Changing a nanobody's interface with a DUF4183 protein

The target was a DUF4183 domain-containing protein from the Bacillaceae, and the sequence used may represent just one domain of it. The binder was a nanobody of 117 residues.

Target: MPAELIKLVLSASNTVSGDVNVSTVTDVAPIASRYAANVTALMILGGNTTIPATSFRDDNGNSLAAGGLPVPNTETVVNVYVNGVLQQGGLSTLSANNLLIRASILLGAPVVLEYLNFSNVTSASTATNTLAVDTVIDT

Starting nanobody: QVQLQESGGGLVEAGGSLRLSCLGSGLISSINIMGWFRQAPGKEREFVASIFSDDGFTNYADSVKGRFTISRDNAKNTVYLQMSSLKPEDTAVYYCAGDSREDPTVWGQGTQVTVSS

Predicted structure:
Amino acid sequence: MPAELIKLVLSASNTVSGDVNVSTVTDVAPIASRYAANVTALMILGGNTTIPATSFRDDNGNSLAAGGLPVPNTETVVNVYVNGVLQQGGLSTLSANNLLIRASILLGAPVVLEYLNFSNVTSASTATNTLAVDTVIDT
Amino acid sequence: QVQLQESGGGLVEAGGSLRLSCLGSGLISSINIMGWFRQAPGKEREFVASIFSDDGFTNYADSVKGRFTISRDNAKNTVYLQMSSLKPEDTAVYYCAGDSREDPTVWGQGTQVTVSS
């Protein structure tokens, strides 16, 4: 008569209870840089105004070098102010070498470029929990 | 201060050529855009051409595009306007101009260009 393996048959039921709590602190402190120039007759042609980088002064009053306008990335917001009025984004084209504004601007009007850089945003999360597992074994 | 002095104007027949020169003196390093304007009798001064001192970027009025060439010689502090295929409507007083980072634009005294038919 052949012997057969006696198997222990077990089943388990698990109940998960409790909560998970997450607390998040986000610090948003963008870095602002501003560059200013005044429009001159030599910058205006054909309904456009082209301001070279070297016509801008930074926040310290220093003139920019050739190619010295910062090139924006996906973390940079660039605002263009003409005579103190913020302009729509499609009016201008910015490169490291110049700012092109597709409008004739009054002579002597100030133009301000404002870069807001958001690369320093930080976020820290702390999680706590009261999770419990209650297991019942049926034999 | 910066001073600008034009030369090279004169009388030329239609279809001819002239080269205007603009010599800068004084605090030249402060000038970052140079160019040319012209004024015909009874008309307003109009833009002709400009050149940026940093990268050499040039602009031309549509009326002269293809016929005039602006250039500079930084060693001589001189900006040139090479005018070719001249027409009677190019007759005007031609003014050299320069921009600094500070207002106002500096203007030369002007040089007469007369194109005869």
């Amino acid at each position: 008569m052949p012997a057969e393996l006696i198997k222990l048959v077990l089943s388990a039921s698990n109940t998960v209870s409790g909560d998970v709590n997450v607390s998040t602190v986000t610090d948003v402190a963008p870095i602002a840089s501003r560059y200013a120039a005044n429009v001159t007759a030599l910058m205006i042609l054909g309904g456009n105004t082209t301001i070279p980088a070297t016509s801008f002064r930074d926040d310290n009053g220093n003139s920019l070098a050739a190619g010295g306008l910062p090139v924006p990335n996906t973390e940079t917001v660039v605002n263009v102010y003409v005579n103190g009025v913020l302009q729509q984004g499609g009016l201008s084209t910015l490169s490291a070498n110049n700012l092109l504004i597709r409008a004739s601007i009054l002579l002597g009007a100030p133009v301000v470029l404002e870069y807001l850089n958001f690369s320093n945003v930080t976020s820290a999360s702390t999680a706590t929990n009261t999770l419990a597992v209650d297991t019942v074994i049926d034999t | 201060q910066v001073q600008l002095q034009e030369s090279g104007g004169g009388l030329v027949e239609a279809g001819g050529s002239l080269r205007l020169s603009c010599l800068g003196s004084g605090l030249i390093s402060s000038i970052n855009i140079m160019g040319w304007f012209r004024q015909a009798p009874g008309k307003e001064r109009e833009f002709v051409a400009s050149i940026f001192s940093d990268d050499g970027f040039t602009n031309y009025a549509d009326s002269v595009k293809g016929r005039f060439t602006i250039s500079r010689d930084n060693a001589k502090n001189t900006v040139y306007l090479q005018m070719s295929s001249l027409k009677p409507e190019d007759t005007a007083v031609y003014y050299c101009a320069g921009d600094s980072r500070e207002d106002p634009t500096v203007w030369g005294q002007g040089t007469q260009v007369t194109v005869s038919s």

Residues are numbered sequentially along each chain, without an antibody numbering scheme. The site centred on a hydrophobic patch of the target formed by Ala41, Leu42, Met43, Leu45 and Pro52, bordered by polar Thr40, Thr54, Ser55 and Arg57. All three of the nanobody's CDR loops reached it, as did framework residues Phe37 and Phe47.

Every structure and outcome here came from computation, and none from experiment. Each design was built on the best one so far, the incumbent, and compared with it. All replacements were in the binder.

1. The first design combined D54W and D99S. Asp54 in CDR2 had rested on the target's Thr54 and Ala66, while Asp99 in CDR3 had hydrogen-bonded to its Thr40 and lain against Leu42. The pair produced much looser predicted binding than the incumbent. Trp54 reached the same partners as before, and Ser99 kept the hydrogen bond but lost Leu42. The shorter side chain may have left a gap, although the two effects could not be separated here.

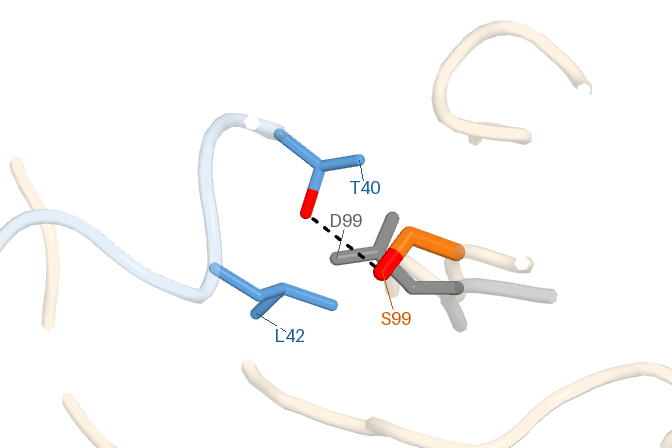
D99S beside target Thr40 and Leu42, with the old side chain gray, the new one orange and target residues blue. These views use one predicted model apiece and draw its polar contacts as dashes; the text follows the consensus of the predictions, so the two can differ.

2. Next came G35H, at a CDR1 glycine that only grazed the target's Leu42. Interaction with the target was predicted to be strongly disfavoured. No reliable bound arrangement emerged, perhaps because a histidine ring needed more room than this spot offered.

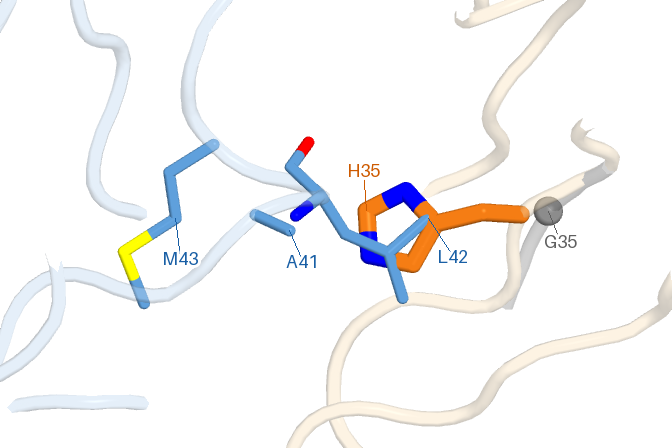
G35H laid onto the earlier design's pose, with target Ala41, Leu42 and Met43.

3. F52G and A97Y were made together. Phe52 in CDR2 had covered the target's Thr50 and Pro52, and Ala97 in CDR3 had sat against its Leu42. The variant was expected to bind far more weakly than the incumbent. Its position on the target was uncertain. Removing an aromatic contact or crowding Leu42 with tyrosine could each have been responsible.

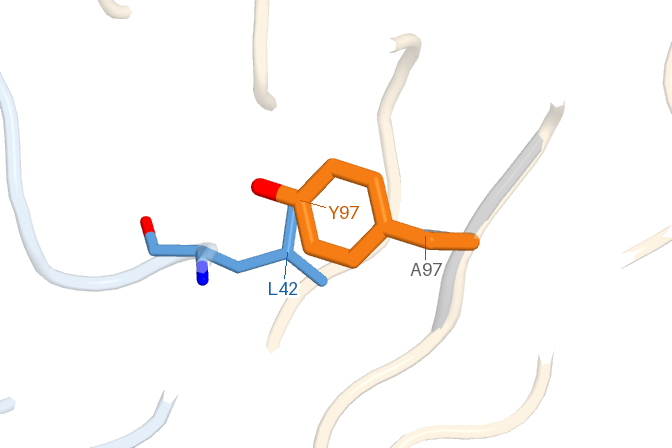
A97Y laid onto the earlier design's pose, with target Leu42.

4. G35V returned to the glycine at the edge of the target's Leu42. It produced much looser modelled binding, again without a dependable pose. Since a modest hydrophobic side chain fared as poorly as histidine, the position probably needed glycine's small size or its backbone freedom.

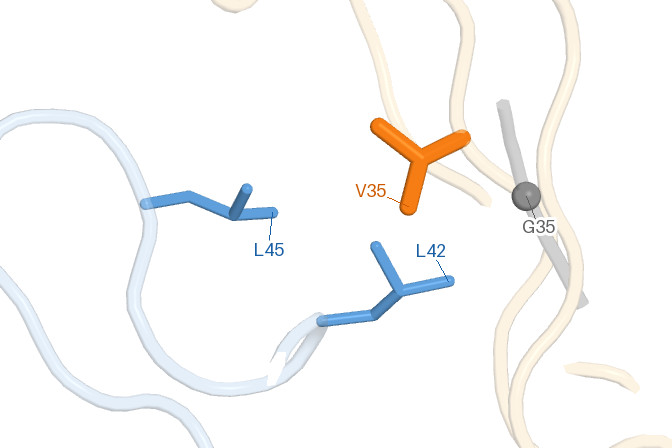
G35V near target Leu42 and Leu45.

5. N32T replaced a CDR1 asparagine that had hydrogen-bonded to the target's Thr54 and Ser55. The interaction was predicted to be favoured, and this design became the incumbent. Thr32 kept a hydrogen bond to Ser55 and now nestled against Thr54, so having both a hydroxyl and a methyl group plausibly suited this partly polar rim. Meanwhile, binder Arg101 exchanged its hydrogen bond to target Ser63 for one from its own backbone to Arg57.

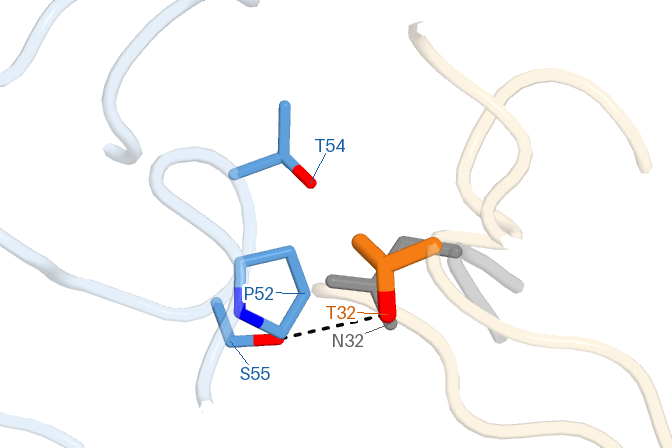
N32T with target Pro52, Thr54 and Ser55.

6. D103N removed the charge from a CDR3 aspartate that had no lasting contact with the target. Predicted binding was on par with the incumbent, which stayed. Asn103 found no steady partner either, which probably explained the indifference.

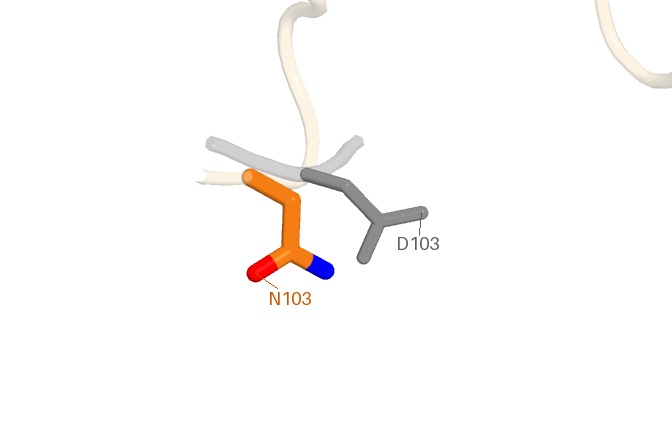
D103N, with no target residue close enough to be drawn.

7. N59W enlarged a CDR2 residue that had leaned on the target's Leu45. It produced looser computed binding. Trp59 still touched Leu45 but reached nothing new, and the contacts did not explain the decline.

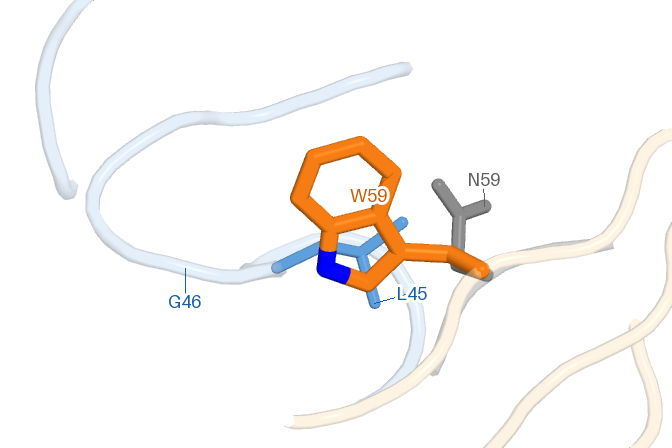
N59W with target Leu45 and Gly46.

8. D99T changed the aspartate that engaged the target's Thr40 and Leu42. Under this variant, the modelled interaction was disfavoured. Thr99 held on to Thr40 but lost Leu42, as serine had. Binder Arg101 gained hydrogen bonds to target Ser63 and the backbone of Thr54, apparently without making up the difference.

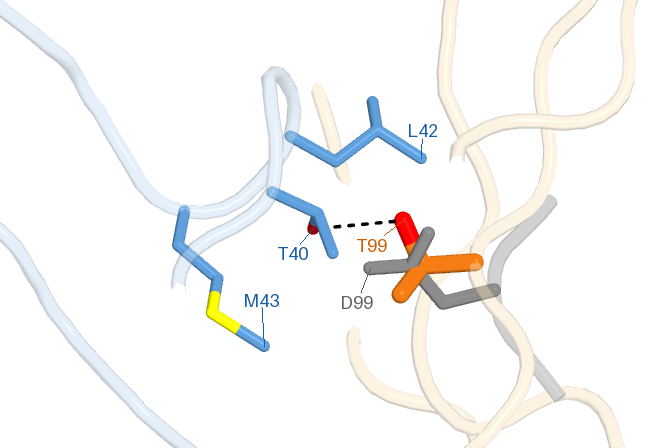
D99T with target Thr40, Leu42 and Met43.

9. I33V was paired with N59Y. Ile33 in CDR1 had spanned the target's Leu42, Met43 and Pro52, and Asn59 had touched its Leu45. The variant was expected to show much weaker binding. Val33 fell short of Met43, and binder Arg101 lost its backbone bond to target Arg57. Tyr59 added target Gly46 and binder Phe52 reached Leu45, so a wider contact at that edge did not guarantee a better design.

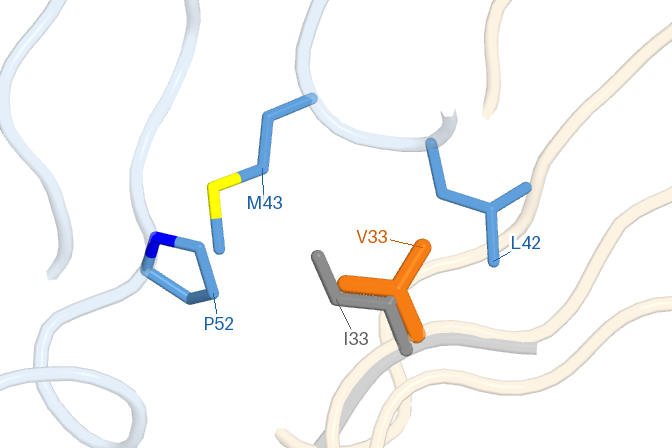
I33V with target Leu42, Met43 and Pro52.

10. D99M and T105L altered neighbours in CDR3. Asp99 had bonded to the target's Thr40 and touched Leu42, while Thr105 had only brushed both. Together they produced far looser predicted binding, and no trustworthy complex was obtained. Methionine could not offer aspartate's hydrogen bond, and the larger side chains may have crowded the patch, but neither replacement was tested alone.

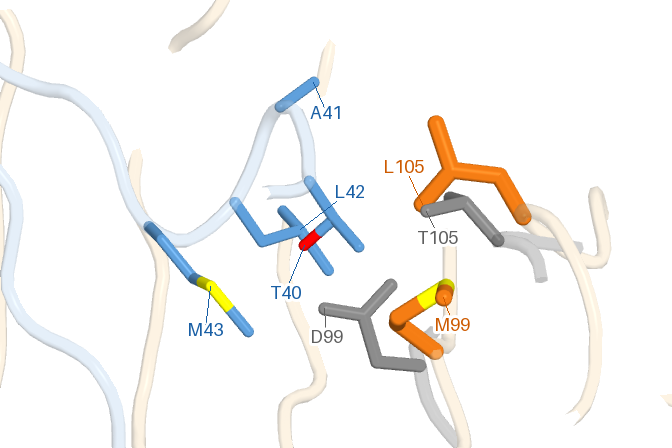
D99M and T105L with target Thr40, Ala41, Leu42 and Met43.

11. E102R reversed a charge in CDR3. Glu102 had formed a salt bridge with the target's Arg57 in the starting design, but in the incumbent it scarcely reached that residue. The predicted interaction was essentially unaffected, and the replacement was not kept. Arg102 made no steady contact, suggesting that there had been little left to lose.

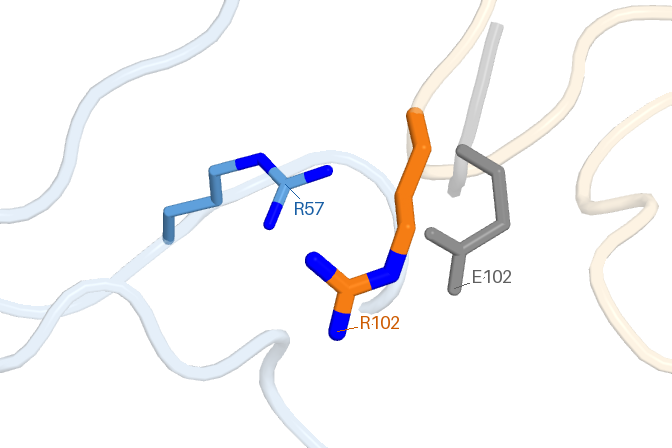
E102R with target Arg57.

12. D99S was then made alone, at the residue spanning the target's Thr40 and Leu42. Binding was expected to be weaker than the incumbent's. Once more the Thr40 hydrogen bond survived and the Leu42 contact vanished, while binder Arg101 rearranged its contacts. The hydrogen bond alone was evidently not enough. The larger drop in design 1 hinted that Trp54 had also been costly, though the backgrounds differed.

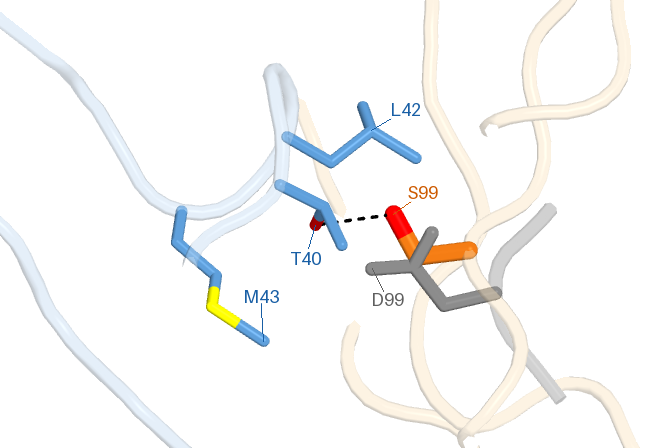
D99S with target Thr40, Leu42 and Met43.

13. I33V was likewise isolated, shortening the side chain that lay across the target's Leu42, Met43 and Pro52. It produced looser predicted binding. Val33 again missed Met43, so isoleucine's extra carbon probably helped fill the hydrophobic patch. The decline was smaller than in design 9, implying that Tyr59 had added to that loss.

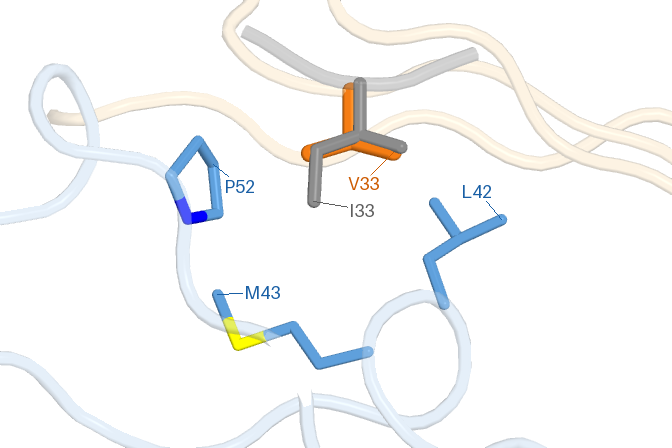
I33V with target Leu42, Met43 and Pro52.

14. T32P came with D54L. Thr32 had touched the target's Thr54 and hydrogen-bonded to its Ser55, and Asp54 had rested on its Ala66. The computed interaction was disfavoured. Leu54 kept Ala66, and Pro32 touched both its old partners but could not donate a hydrogen bond. That loss was a plausible cause, though not an isolated one: binder Arg101 also lost its bond to target Arg57, while binder Phe47 and Asp99 gained contacts around Leu42.

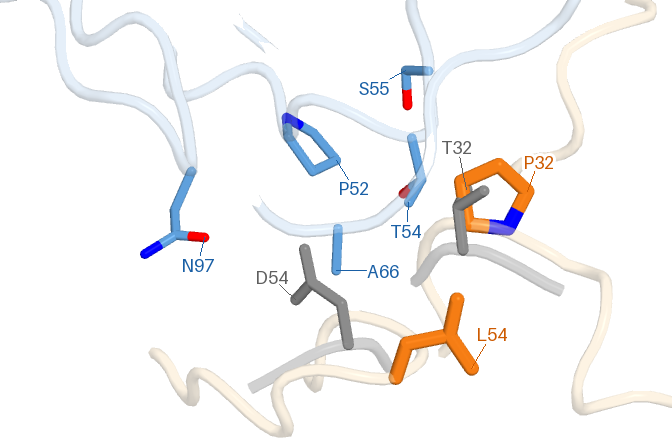
T32P and D54L with target Pro52, Thr54, Ser55, Ala66 and Asn97.

15. E102R was combined with P104E. Glu102 had just grazed the target's Arg57, and Pro104 had had no steady partner. The variant was predicted to bind more strongly, and both replacements passed into the new incumbent. Arg102 made no lasting contact and Glu104 only skimmed target Thr40. Elsewhere, however, binder Phe47 reached target Leu42, and Asp99 bonded to the backbone of Ala41 and Leu42. Since E102R alone had been neutral, P104E seemed to matter, by itself or with Arg102, perhaps because removing proline let CDR3 settle differently.

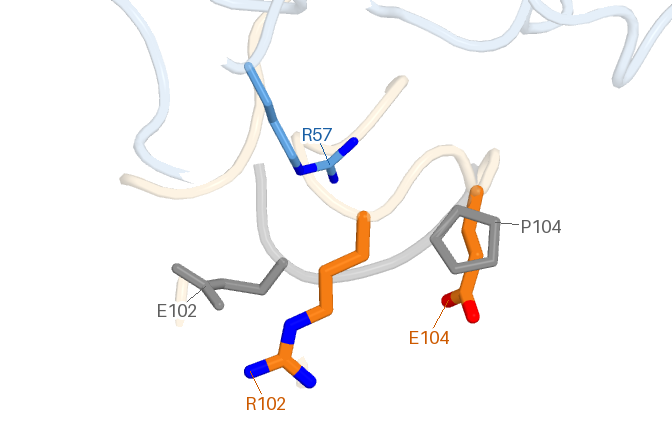
E102R and P104E with target Arg57.

16. N59W and D103N were made together. Asn59 still touched the target's Leu45, but Asp103 now hydrogen-bonded to its Asn38 and formed a salt bridge with Arg57. The pair produced tighter predicted binding, and both were kept. Trp59 covered target Leu45 and Gly46, and binder Phe52 also reached Leu45, although the previous design's gains at Phe47 and Asp99 disappeared. Asn103 lay against target Ala37 and Asn38, hydrogen-bonding to Arg57 and the backbone of Asn38 and Ser55. An amide can both donate and accept hydrogen bonds, which may have suited this spot. Neither replacement had helped alone earlier, so the gain probably depended on their pairing or on the altered CDR3.

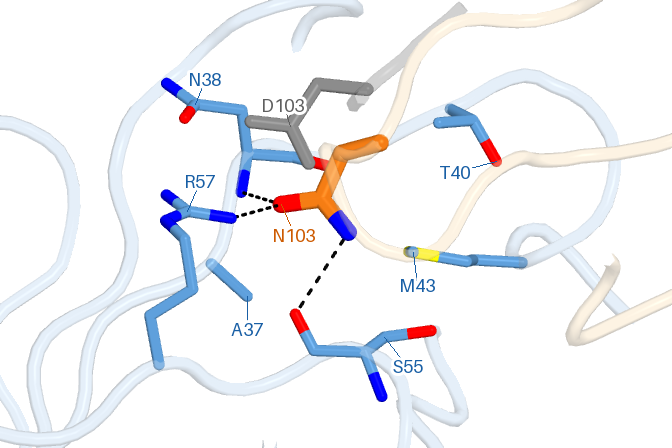
D103N with target Ala37, Asn38, Thr40, Met43, Ser55 and Arg57.

Design 16 was the best overall, carrying N32T, N59W, E102R, D103N and P104E. Its interface was modelled with confidence, and its predicted binding was far stronger than the starting nanobody's.

Final nanobody: QVQLQESGGGLVEAGGSLRLSCLGSGLISSITIMGWFRQAPGKEREFVASIFSDDGFTWYADSVKGRFTISRDNAKNTVYLQMSSLKPEDTAVYYCAGDSRRNETVWGQGTQVTVSS

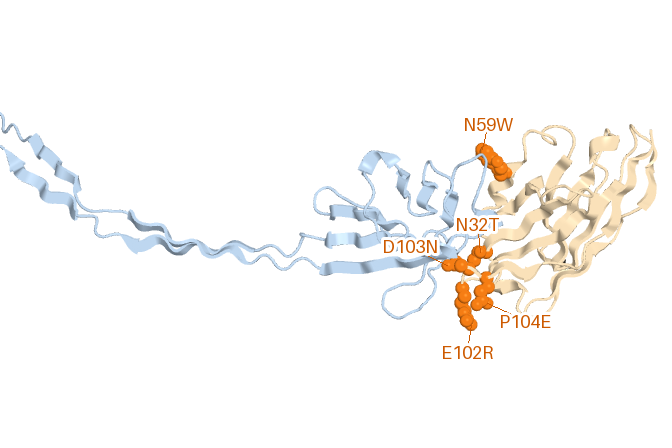
The final complex, with the target pale blue, the binder pale orange and side chains that differ from the start as orange spheres.

What, then, did this target want? The predictions favoured close hydrophobic cover of its Leu42, Leu45 and Pro52, supplied by the binder's Ile33, Ala97 and aromatic residues at 37, 47 and 52. Around that core they favoured polar side chains that also packed well: Thr32 against target Thr54 and Ser55, and Asp99 across target Thr40 and Leu42. In the binder, Asn103 and Trp59 were favoured only as a pair, after the changes at 102 and 104.

The predictions argued against adding a side chain at binder Gly35, shortening Ile33 or replacing Asp99. Designs that put large hydrophobic residues at 54, 97 or 105, proline at 32 or glycine at 52 also fared poorly, though always alongside another change. A salt bridge to the target's Arg57 appeared dispensable, as the best design met that residue with a neutral hydrogen bond.